# Reading an antibody interface, edit by edit

The target is a bacterial plasmid stabilization protein, or possibly one domain of it: MILARTERFKKEFTRLPLSLKGRAEKQLALLLQNPAHPSLHVEKMRGYPDIWEGRIAEGYRFTFQITGTAYLLRRIGTHDILKRP

The starting binder is an antibody Fv: VH: DVQLQESGPSLVKPSQTLSLTCSVTGDSKNSNAWSWIRKFPGNRLEYMGYVLPLGFTDYNPSLKSRISITRDTSKNQYYLDLNSVTTEDTATYYCANADGRYWGQGTLVTVSA VL: DIVLTQSPATLSVTPGNSVSLSCRASQSVYFELHWYQQKSHESPRLLIKYAKDLESGIPSRFSGSGSGTDFTLSINSVETEDFGMYFCQQLFDEPFTFGGGTKLEIK

Backbone model:
């Protein structure tokens, strides 16, 4: 599995608080190693077929699709990203 | 049982477009990401980019203005186009799945007048 | 771009002896490092995935260790078929760069 990143994800990652960038990278590495890890809280999103949600930290989430032996990372940021994942 | 085979010209003139095809067999689920990698004289490997099943691509920034990776799902074929080549693009070109488990045999492309 | 520095550039060894090859990343890639062998006139062959996991069909004399920025490929009791080039690749952040390689040759 690889991490593929949309341009939107790349921009949103850059805007994360500096204190959370290391945590976010750790969670993305964990997604590759063990997607079932409890700290990730991976769930399929209701109303959005093929989109999954994962947790970075309290109040911070990321969204992704699974395709082509890749996690296609779509959004990362506050919980508000879940309105348009 | 996944197998990859590169095909295309072995000689390309400077300023032309290098075009290669990767033919894939044994990937019945169409579930892989496919990448292009090249090996320069002197054994330096360069990652060029990849394509996902629905056409999402990412390219090495060093090549971004010159590279295109595309697919034809009906033929299980993946393509590399590299524009405006110079002698510095002389290399052995490989197609591979993006996590490196399956590789083609490689094809040497020489850029020369 | 994440730079991978492999050392030594060339390593001469007598068959039967053991060796270690180094790969160092310019920033953390966590466990997202693969090792490849490439013999003359062949394609790269995946040996180790995710820093430590031996690929199916690879002899157990190969092993990987490390995480973050420092990684090691170890070959116990080198055999004559092991001579060739060895590359590391990081798959954490795009572009998925390779190291410059280590040539393993007969002493």
């Amino acid at each position: 599995m690889i991490l593929a990143r949309t341009e939107r994800f790349k921009k949103e990652f850059t805007r994360l608080p500096l204190s959370l960038k290391g945590r976010a990278e750790k969670q993305l590495a964990l997604l590759l190693q063990n997607p079932a890890h409890p700290s990730l809280h991976v769930e399929k999103m209701r109303g959005y077929p093929d989109i999954w949600e994962g947790r970075i930290a309290e109040g911070y989430r990321f969204t992704f699709q699974i395709t082509g032996t890749a996690y296609l990372l779509r959004r990362i940021g506050t919980h508000d990203i879940l309105k348009r994942p | 049982d996944v197998q990859l085979q590169e095909s295309g010209p072995s000689l390309v003139k400077p300023s032309q477009t290098l075009s290669l095809t990767c033919s894939v067999t044994g990937d019945s689920k169409n579930s892989n990401a496919w990448s292009w990698i090249r090996k320069f004289p002197g054994n330096r490997l360069e990652y060029m980019g990849y394509v996902l099943p629905l056409g999402f691509t990412d390219y090495n920034p060093s090549l971004k203005s010159r590279i295109s990776i595309t697919r034809d799902t009906s033929k299980n074929q993946y393509y590399l186009d590299l524009n405006s080549v110079t002698t510095e693009d002389t290399a052995t070109y490989y197609c591979a799945n993006a996590d490196g488990r399956y590789w083609g045999q490689g094809t040497l492309v020489t850029v020369s007048a | 771009d994440i730079v991978l520095t492999q050392s030594p550039a060339t390593l001469s060894v007598t068959p039967g002896n053991s060796v270690s090859l180094s790969c160092r990343a310019s920033q953390s890639v966590y466990f997202e490092l693969h090792w490849y062998q490439q013999k003359s006139h062949e394609s790269p062959r995946l040996l180790i995935k995710y820093a430590k996991d031996l690929e199916s069909g690879i002899p157990s004399r190969f092993s990987g260790s490390g995480s973050g920025t420092d990684f090691t490929l170890s070959i116990n009791s080198v055999e004559t078929e092991d001579f060739g080039m060895y590359f590391c690749q990081q798959l954490f952040d795009e572009p998925f760069t390779f190291g410059g390689g280590t040539k393993l040759e007969i002493k």

The site spans the target's N-terminal strand (I2 to R5), a helix face (E25 to Q33), a hairpin (T67 to L72) and nearby K10. Residues labelled VH or VL belong to the binder, and all others to the target. Numbering is sequential along each chain, without an antibody numbering scheme.

All structures and binding effects here are model predictions, not experimental findings. Each round edits the best design so far, called the template, and is compared with it.

## Round 1

Is binding predicted to be stronger or weaker with VH L54E?

Result: Stronger. In CDR-H2, the leucine has no stable contact, whereas glutamate rests against T67, a plausible polar partner. The binder also shifts, bringing VL F31 onto the helix, so the benefit may not be local. This becomes the template.

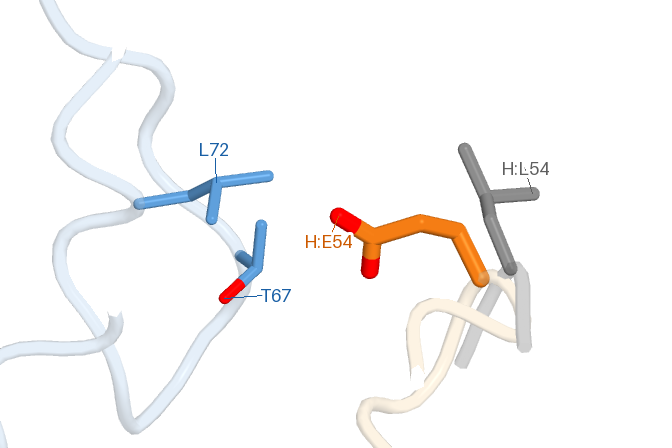
VH L54E near T67 and L72, with the old side chain gray, the new one orange and target residues blue. Dashes in these pictures mark polar contacts in a single prediction; the discussion ignores those that don't recur across predictions.

## Round 2

Does VH S31R loosen the predicted hold?

Result: No, it is about the same. Arginine adds contact with G68 and keeps this CDR-H1 position's hydrogen bond to T69. That bond joins two backbones, which may explain the tolerance. The template stays.

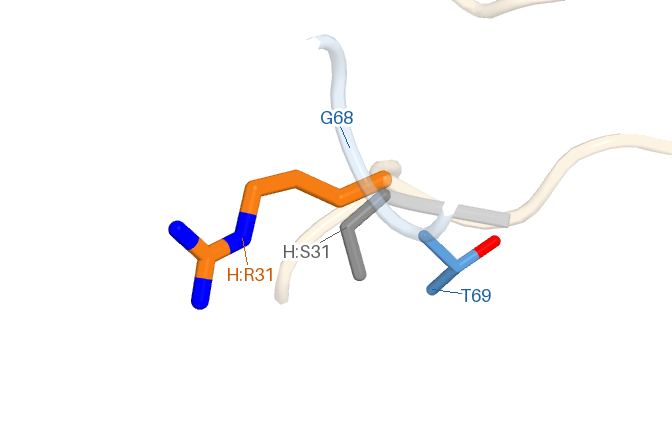
VH S31R with G68 and T69.

## Round 3

Is VL Y30W favourable for modelled binding?

Result: Strongly unfavourable. The CDR-L1 tyrosine lies along K21, G22 and E25. Tryptophan hydrogen-bonds to E25 but leaves the others, and VL F31 loses E25. The larger ring may fit the helix poorly.

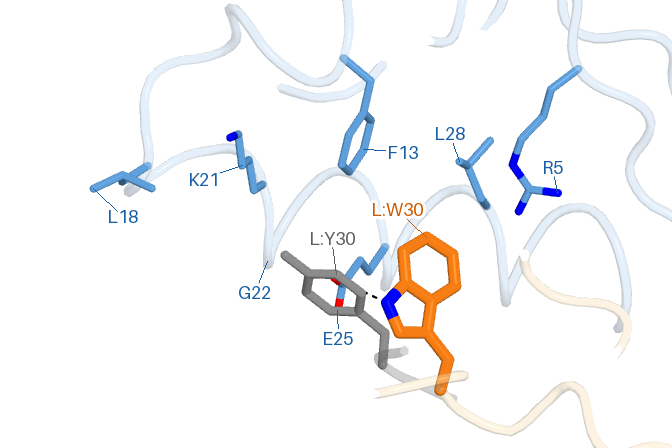
VL Y30W near K21, G22 and E25.

## Round 4

Should we expect stronger or weaker binding from VH N32R?

Result: Neither; about equal. Both residues only graze T69, so the new charge has no evident partner. VH A33 loses its backbone hydrogen bond to T69 at little apparent cost. The template stays.

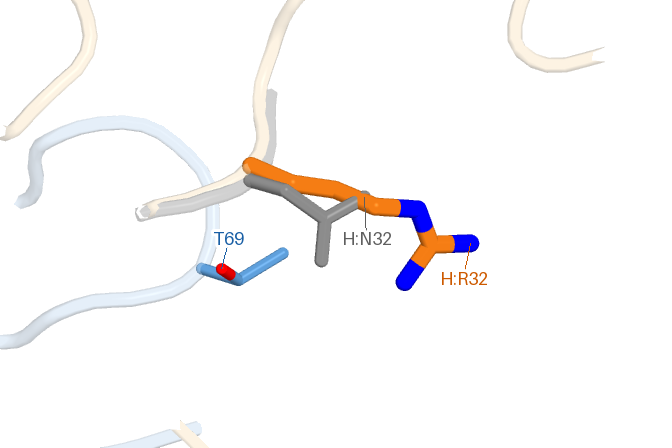
VH N32R beside T69.

## Round 5

Does VL F92Y reduce the computed grip?

Result: Yes, sharply. This CDR-L3 position keeps its backbone hydrogen bond to R5, but the ring trades F13 for R5 while staying on E25. VL Y30 and VL F31 lose helix contacts too. The added hydroxyl may be hard to accommodate.

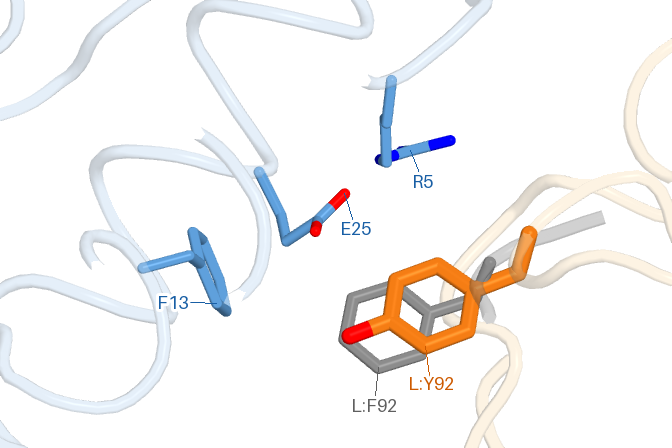
VL F92Y with R5, F13 and E25.

## Round 6

Is VH D99L predicted to be favourable or unfavourable?

Result: Favourable. The CDR-H3 aspartate merely brushes M1 and I2, while leucine settles against I2. A hydrocarbon side chain probably suits this greasy spot better than a charge. The edit joins the template.

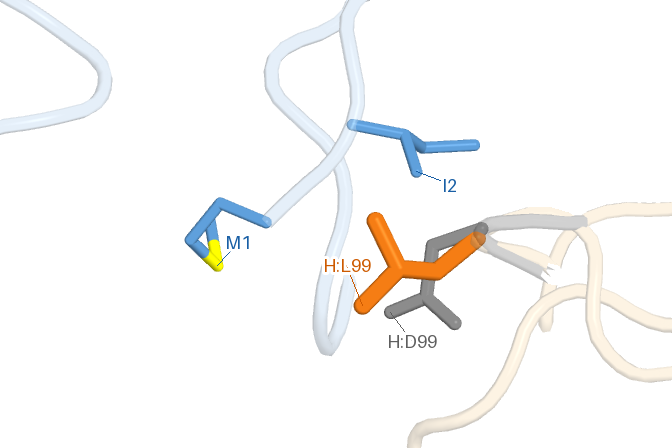
VH D99L with M1 and I2.

## Round 7

Do VH E54D, VH A98V and VL E94S together make predicted binding stronger or weaker?

Result: Neither. Aspartate stays on T67 and adds a hydrogen bond involving backbone, and valine meets I2 more fully. Serine gives up the salt bridge to K10. Gains and losses may cancel, and none of the edits is kept.

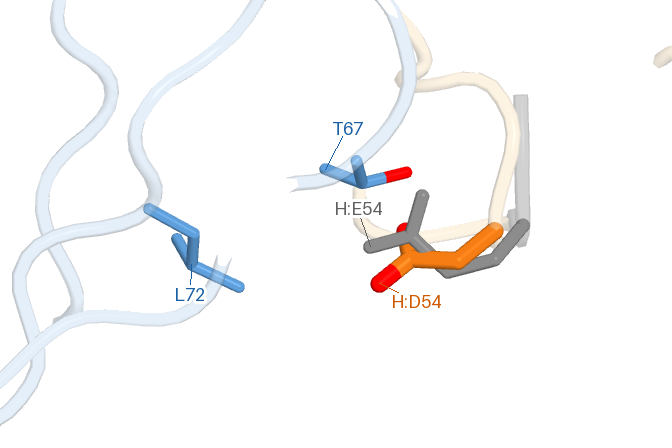
VH E54D near T67 and L72.

## Round 8

Does VH F56I weaken the modelled hold?

Result: Yes. The CDR-H2 phenylalanine covers L72, which isoleucine scarcely reaches. VH L52 also loses A70, and VH D58 its salt bridge to K10. The ring's reach seems to matter.

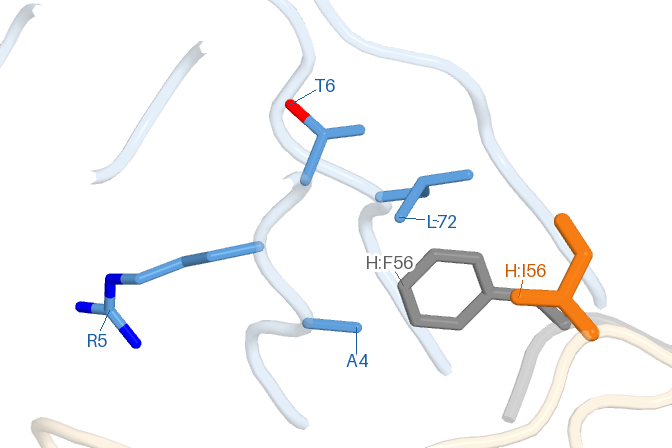
VH F56I near A4, T6 and L72.

## Round 9

Is VL Y30I expected to favour binding?

Result: No, it is strongly unfavourable. Isoleucine touches A29 instead of K21, G22 and E25. The binder shifts, and VL F31 loses E25, L28 and A29, suggesting that tyrosine helps seat the loop.

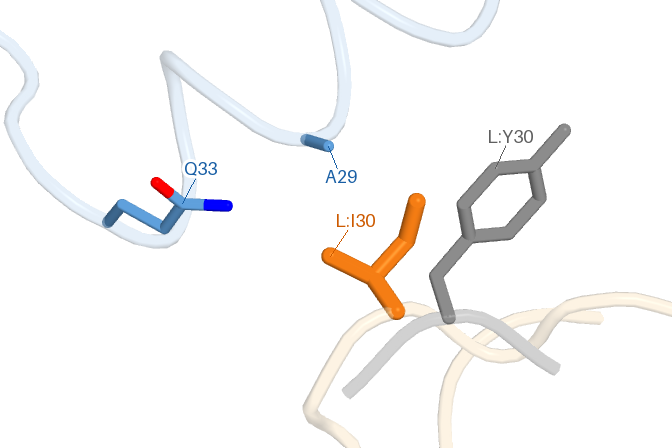
VL Y30I near A29 and Q33, with the old binder laid onto the new pose.

## Round 10

Stronger or weaker: what is predicted for VL Y30K?

Result: Weaker. Lysine also exchanges tyrosine's contacts for A29, forming no salt bridge with E25. The binder shifts again, and VH S31 loses contacts at the hairpin. The template stays.

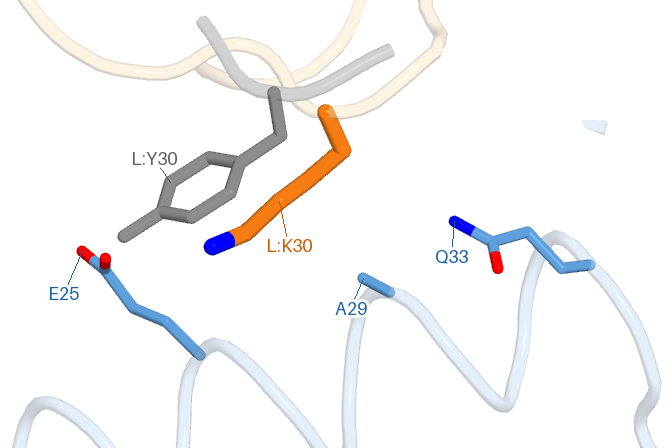
VL Y30K near E25, A29 and Q33, with the old binder laid onto the new pose.

## Round 11

Do VH K29I, VH P53A and VL E32V reduce the predicted hold?

Result: No, it becomes firmer. VH position 29 has no lasting contact either way, and VH position 53 stays marginal. VL E32 pairs with R5 but sits near like-charged E25; valine drops both and meets hydrophobic L32. At T69, hydrogen bonds from VH N32 and VH A33 replace those from VH S31. No edit can be credited alone, and all three enter the template.

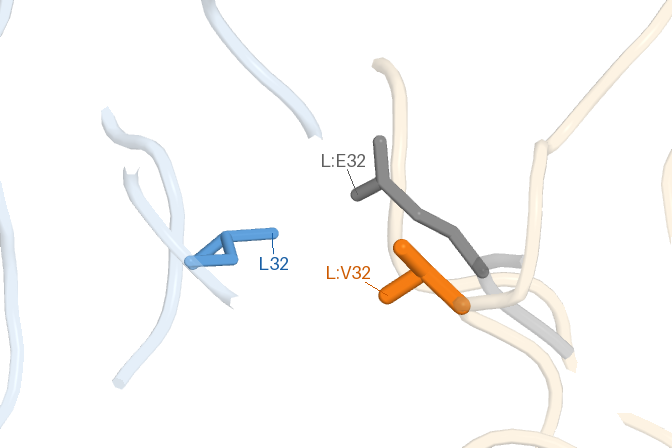
VL E32V beside the target's L32, with the old binder laid onto the new pose.

## Round 12

Are VH L99N, VL L91A and VL F92T jointly favourable in the prediction?

Result: Strongly unfavourable. Asparagine loosens contact with M1 and I2, and alanine loses a faint touch on I2. Threonine keeps the backbone bond to R5 but gives up the ring's current contacts with L3, E25, L28 and A29. Lost packing is a likely cause, though the edits cannot be separated.

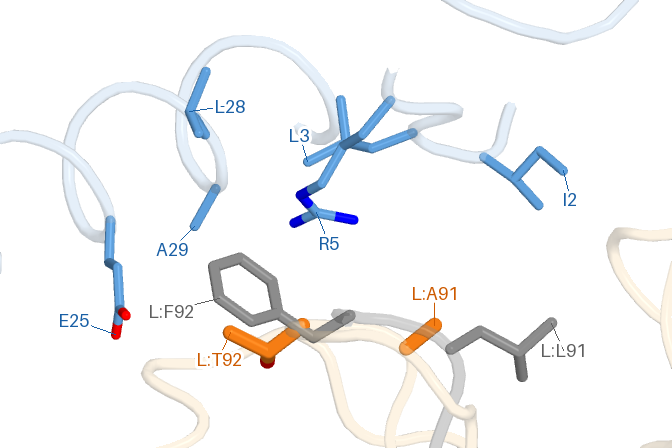
VL F92T and VL L91A near I2, L3, R5, E25, L28 and A29.

## Round 13

On the present template, is VL Y30K predicted to bind more strongly or more weakly?

Result: Neither; about equal. Tyrosine now hydrogen-bonds to E25 and lies against E25, K26 and A29. Lysine loses that bond and K26 but keeps the rest. Compared with round 10, this suggests that an edit's cost depends on how the loop sits. Tyrosine stays.

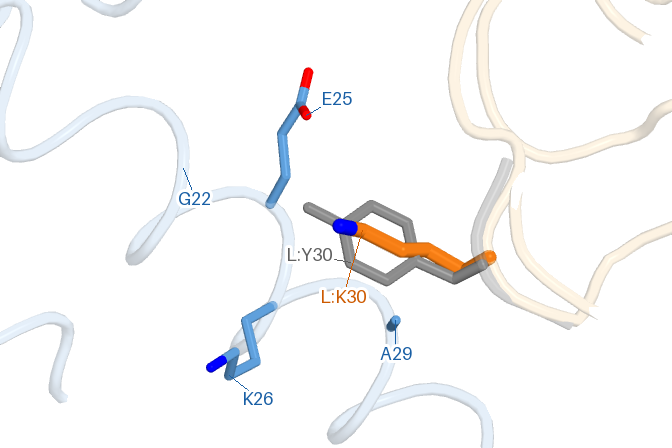
VL Y30K with E25, K26 and A29.

## Round 14

Does VL L91N lessen the computed hold?

Result: Yes. Both leucine and asparagine only skim I2, so the contacts do not explain the decline.

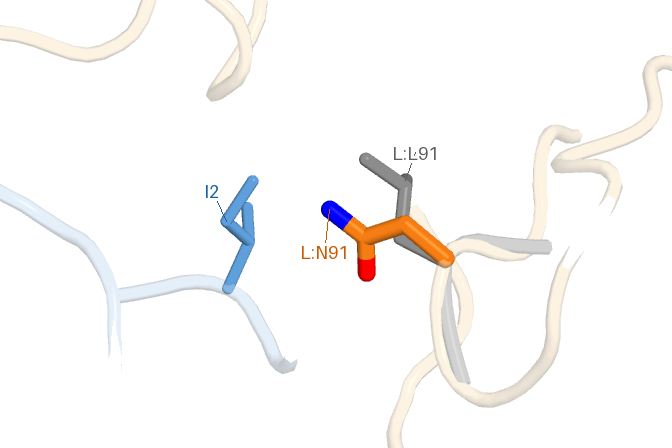
VL L91N beside I2.

## Round 15

Is VH E54T favourable or unfavourable for predicted binding?

Result: Neither; it looks neutral. Threonine stays against T67 without glutamate's current hydrogen bond, so neither that bond nor the charge appears essential. Glutamate stays.

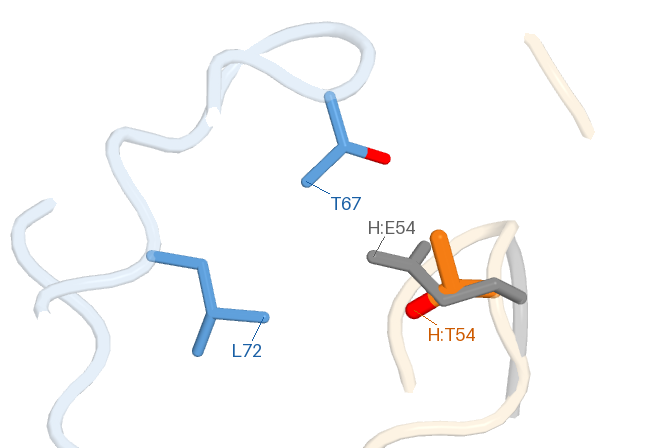
VH E54T near T67 and L72.

## Round 16

Is modelled binding stronger or weaker with VH N32D, VH A98V and VL F92V?

Result: Much weaker. The VH edits preserve the hydrogen bond to T69 and the contact with I2. The VL valine keeps only the backbone bond to R5. The missing ring is the likeliest cause, but it is not tested alone.

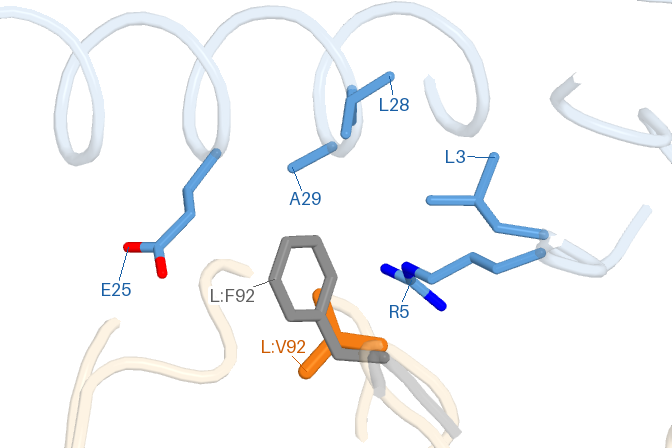
VL F92V with L3, R5, E25, L28 and A29.

## Round 17

Do VH F56L, VL Y30V and VL F31S reduce the expected hold?

Result: Yes, greatly. Leucine keeps L72 but loses A4 and T6. Valine loses K26 and the hydrogen bond to E25. Serine hydrogen-bonds to Q33 but leaves A29 and L32. Together, the smaller side chains probably cover too little surface.

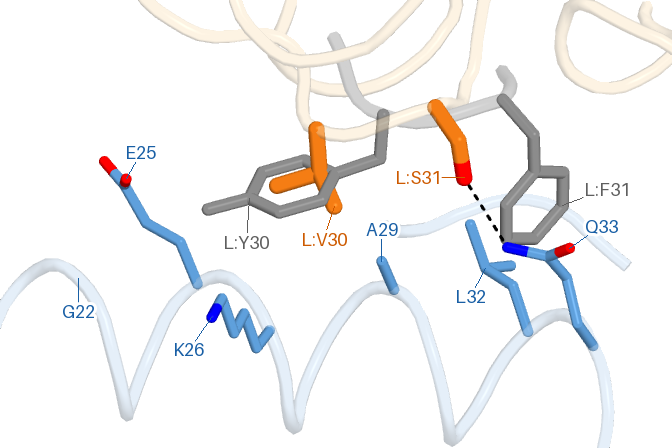
VL Y30V and VL F31S near E25, K26, A29, L32 and Q33.

## Round 18

Are VH A98V, VL V32L and VL F92N predicted to be favourable together?

Result: Strongly unfavourable. Valine still meets I2 and leucine still meets L32, but asparagine retains only the backbone bond to R5. VL E94 also switches from K10 to R5. Losing the ring is again a plausible, unisolated cause.

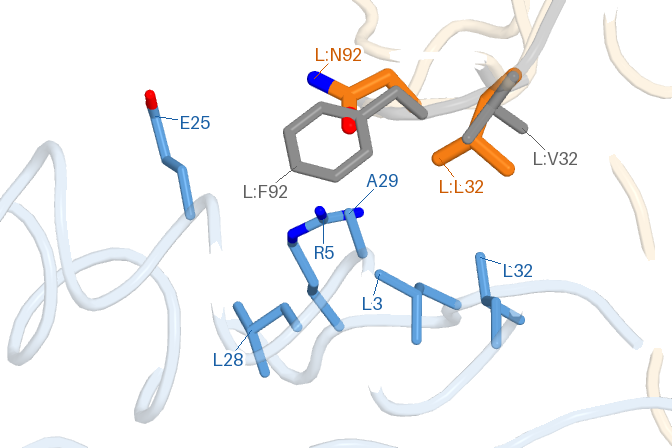
VL F92N and VL V32L with L3, R5, E25, L28, A29 and L32.

## The resulting design

The best design is the template from round 11, carrying VH K29I, VH P53A, VH L54E, VH D99L and VL E32V. It is predicted to bind far better than the start, with a confidently modelled interface.

Its sequence is: VH: DVQLQESGPSLVKPSQTLSLTCSVTGDSINSNAWSWIRKFPGNRLEYMGYVLAEGFTDYNPSLKSRISITRDTSKNQYYLDLNSVTTEDTATYYCANALGRYWGQGTLVTVSA VL: DIVLTQSPATLSVTPGNSVSLSCRASQSVYFVLHWYQQKSHESPRLLIKYAKDLESGIPSRFSGSGSGTDFTLSINSVETEDFGMYFCQQLFDEPFTFGGGTKLEIK

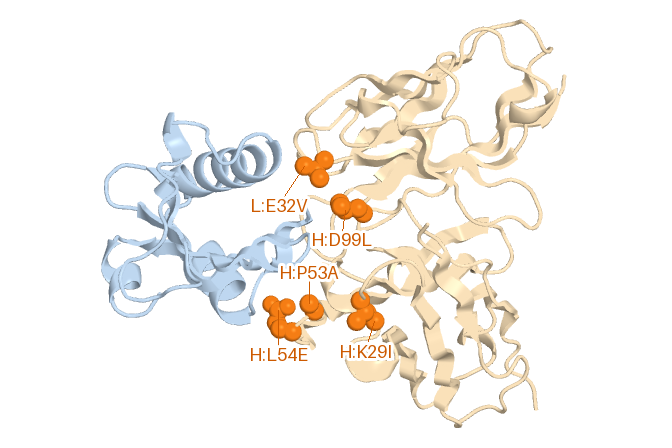
The final complex, with the target pale blue, the binder pale orange and side chains that differ from the start as orange spheres.

## What this target wants

The predictions favour phenylalanine at VL 92, bridging L3 and the helix while its backbone bonds to R5. Every design replacing it fares far worse, even with tyrosine. Along the helix, they favour keeping VL Y30 and VL F31, with VL V32 against the target's L32, although the last two are never edited alone.

On the VH side, the predictions favour hydrophobic L99 against the target's M1 and I2, and the F56 ring over its A4, T6 and L72. VH 54 accepts glutamate or threonine beside T67. Around this packing, the model retains hydrogen bonds from CDR-H1 to T69 and salt bridges from VH D58 and VL E94 to K10 and from VL D93 to R5.

The predictions argue against shrinking the contacting aromatics, placing tryptophan or isoleucine at VL 30, and putting aspartate at VH 99 or asparagine at VL 91.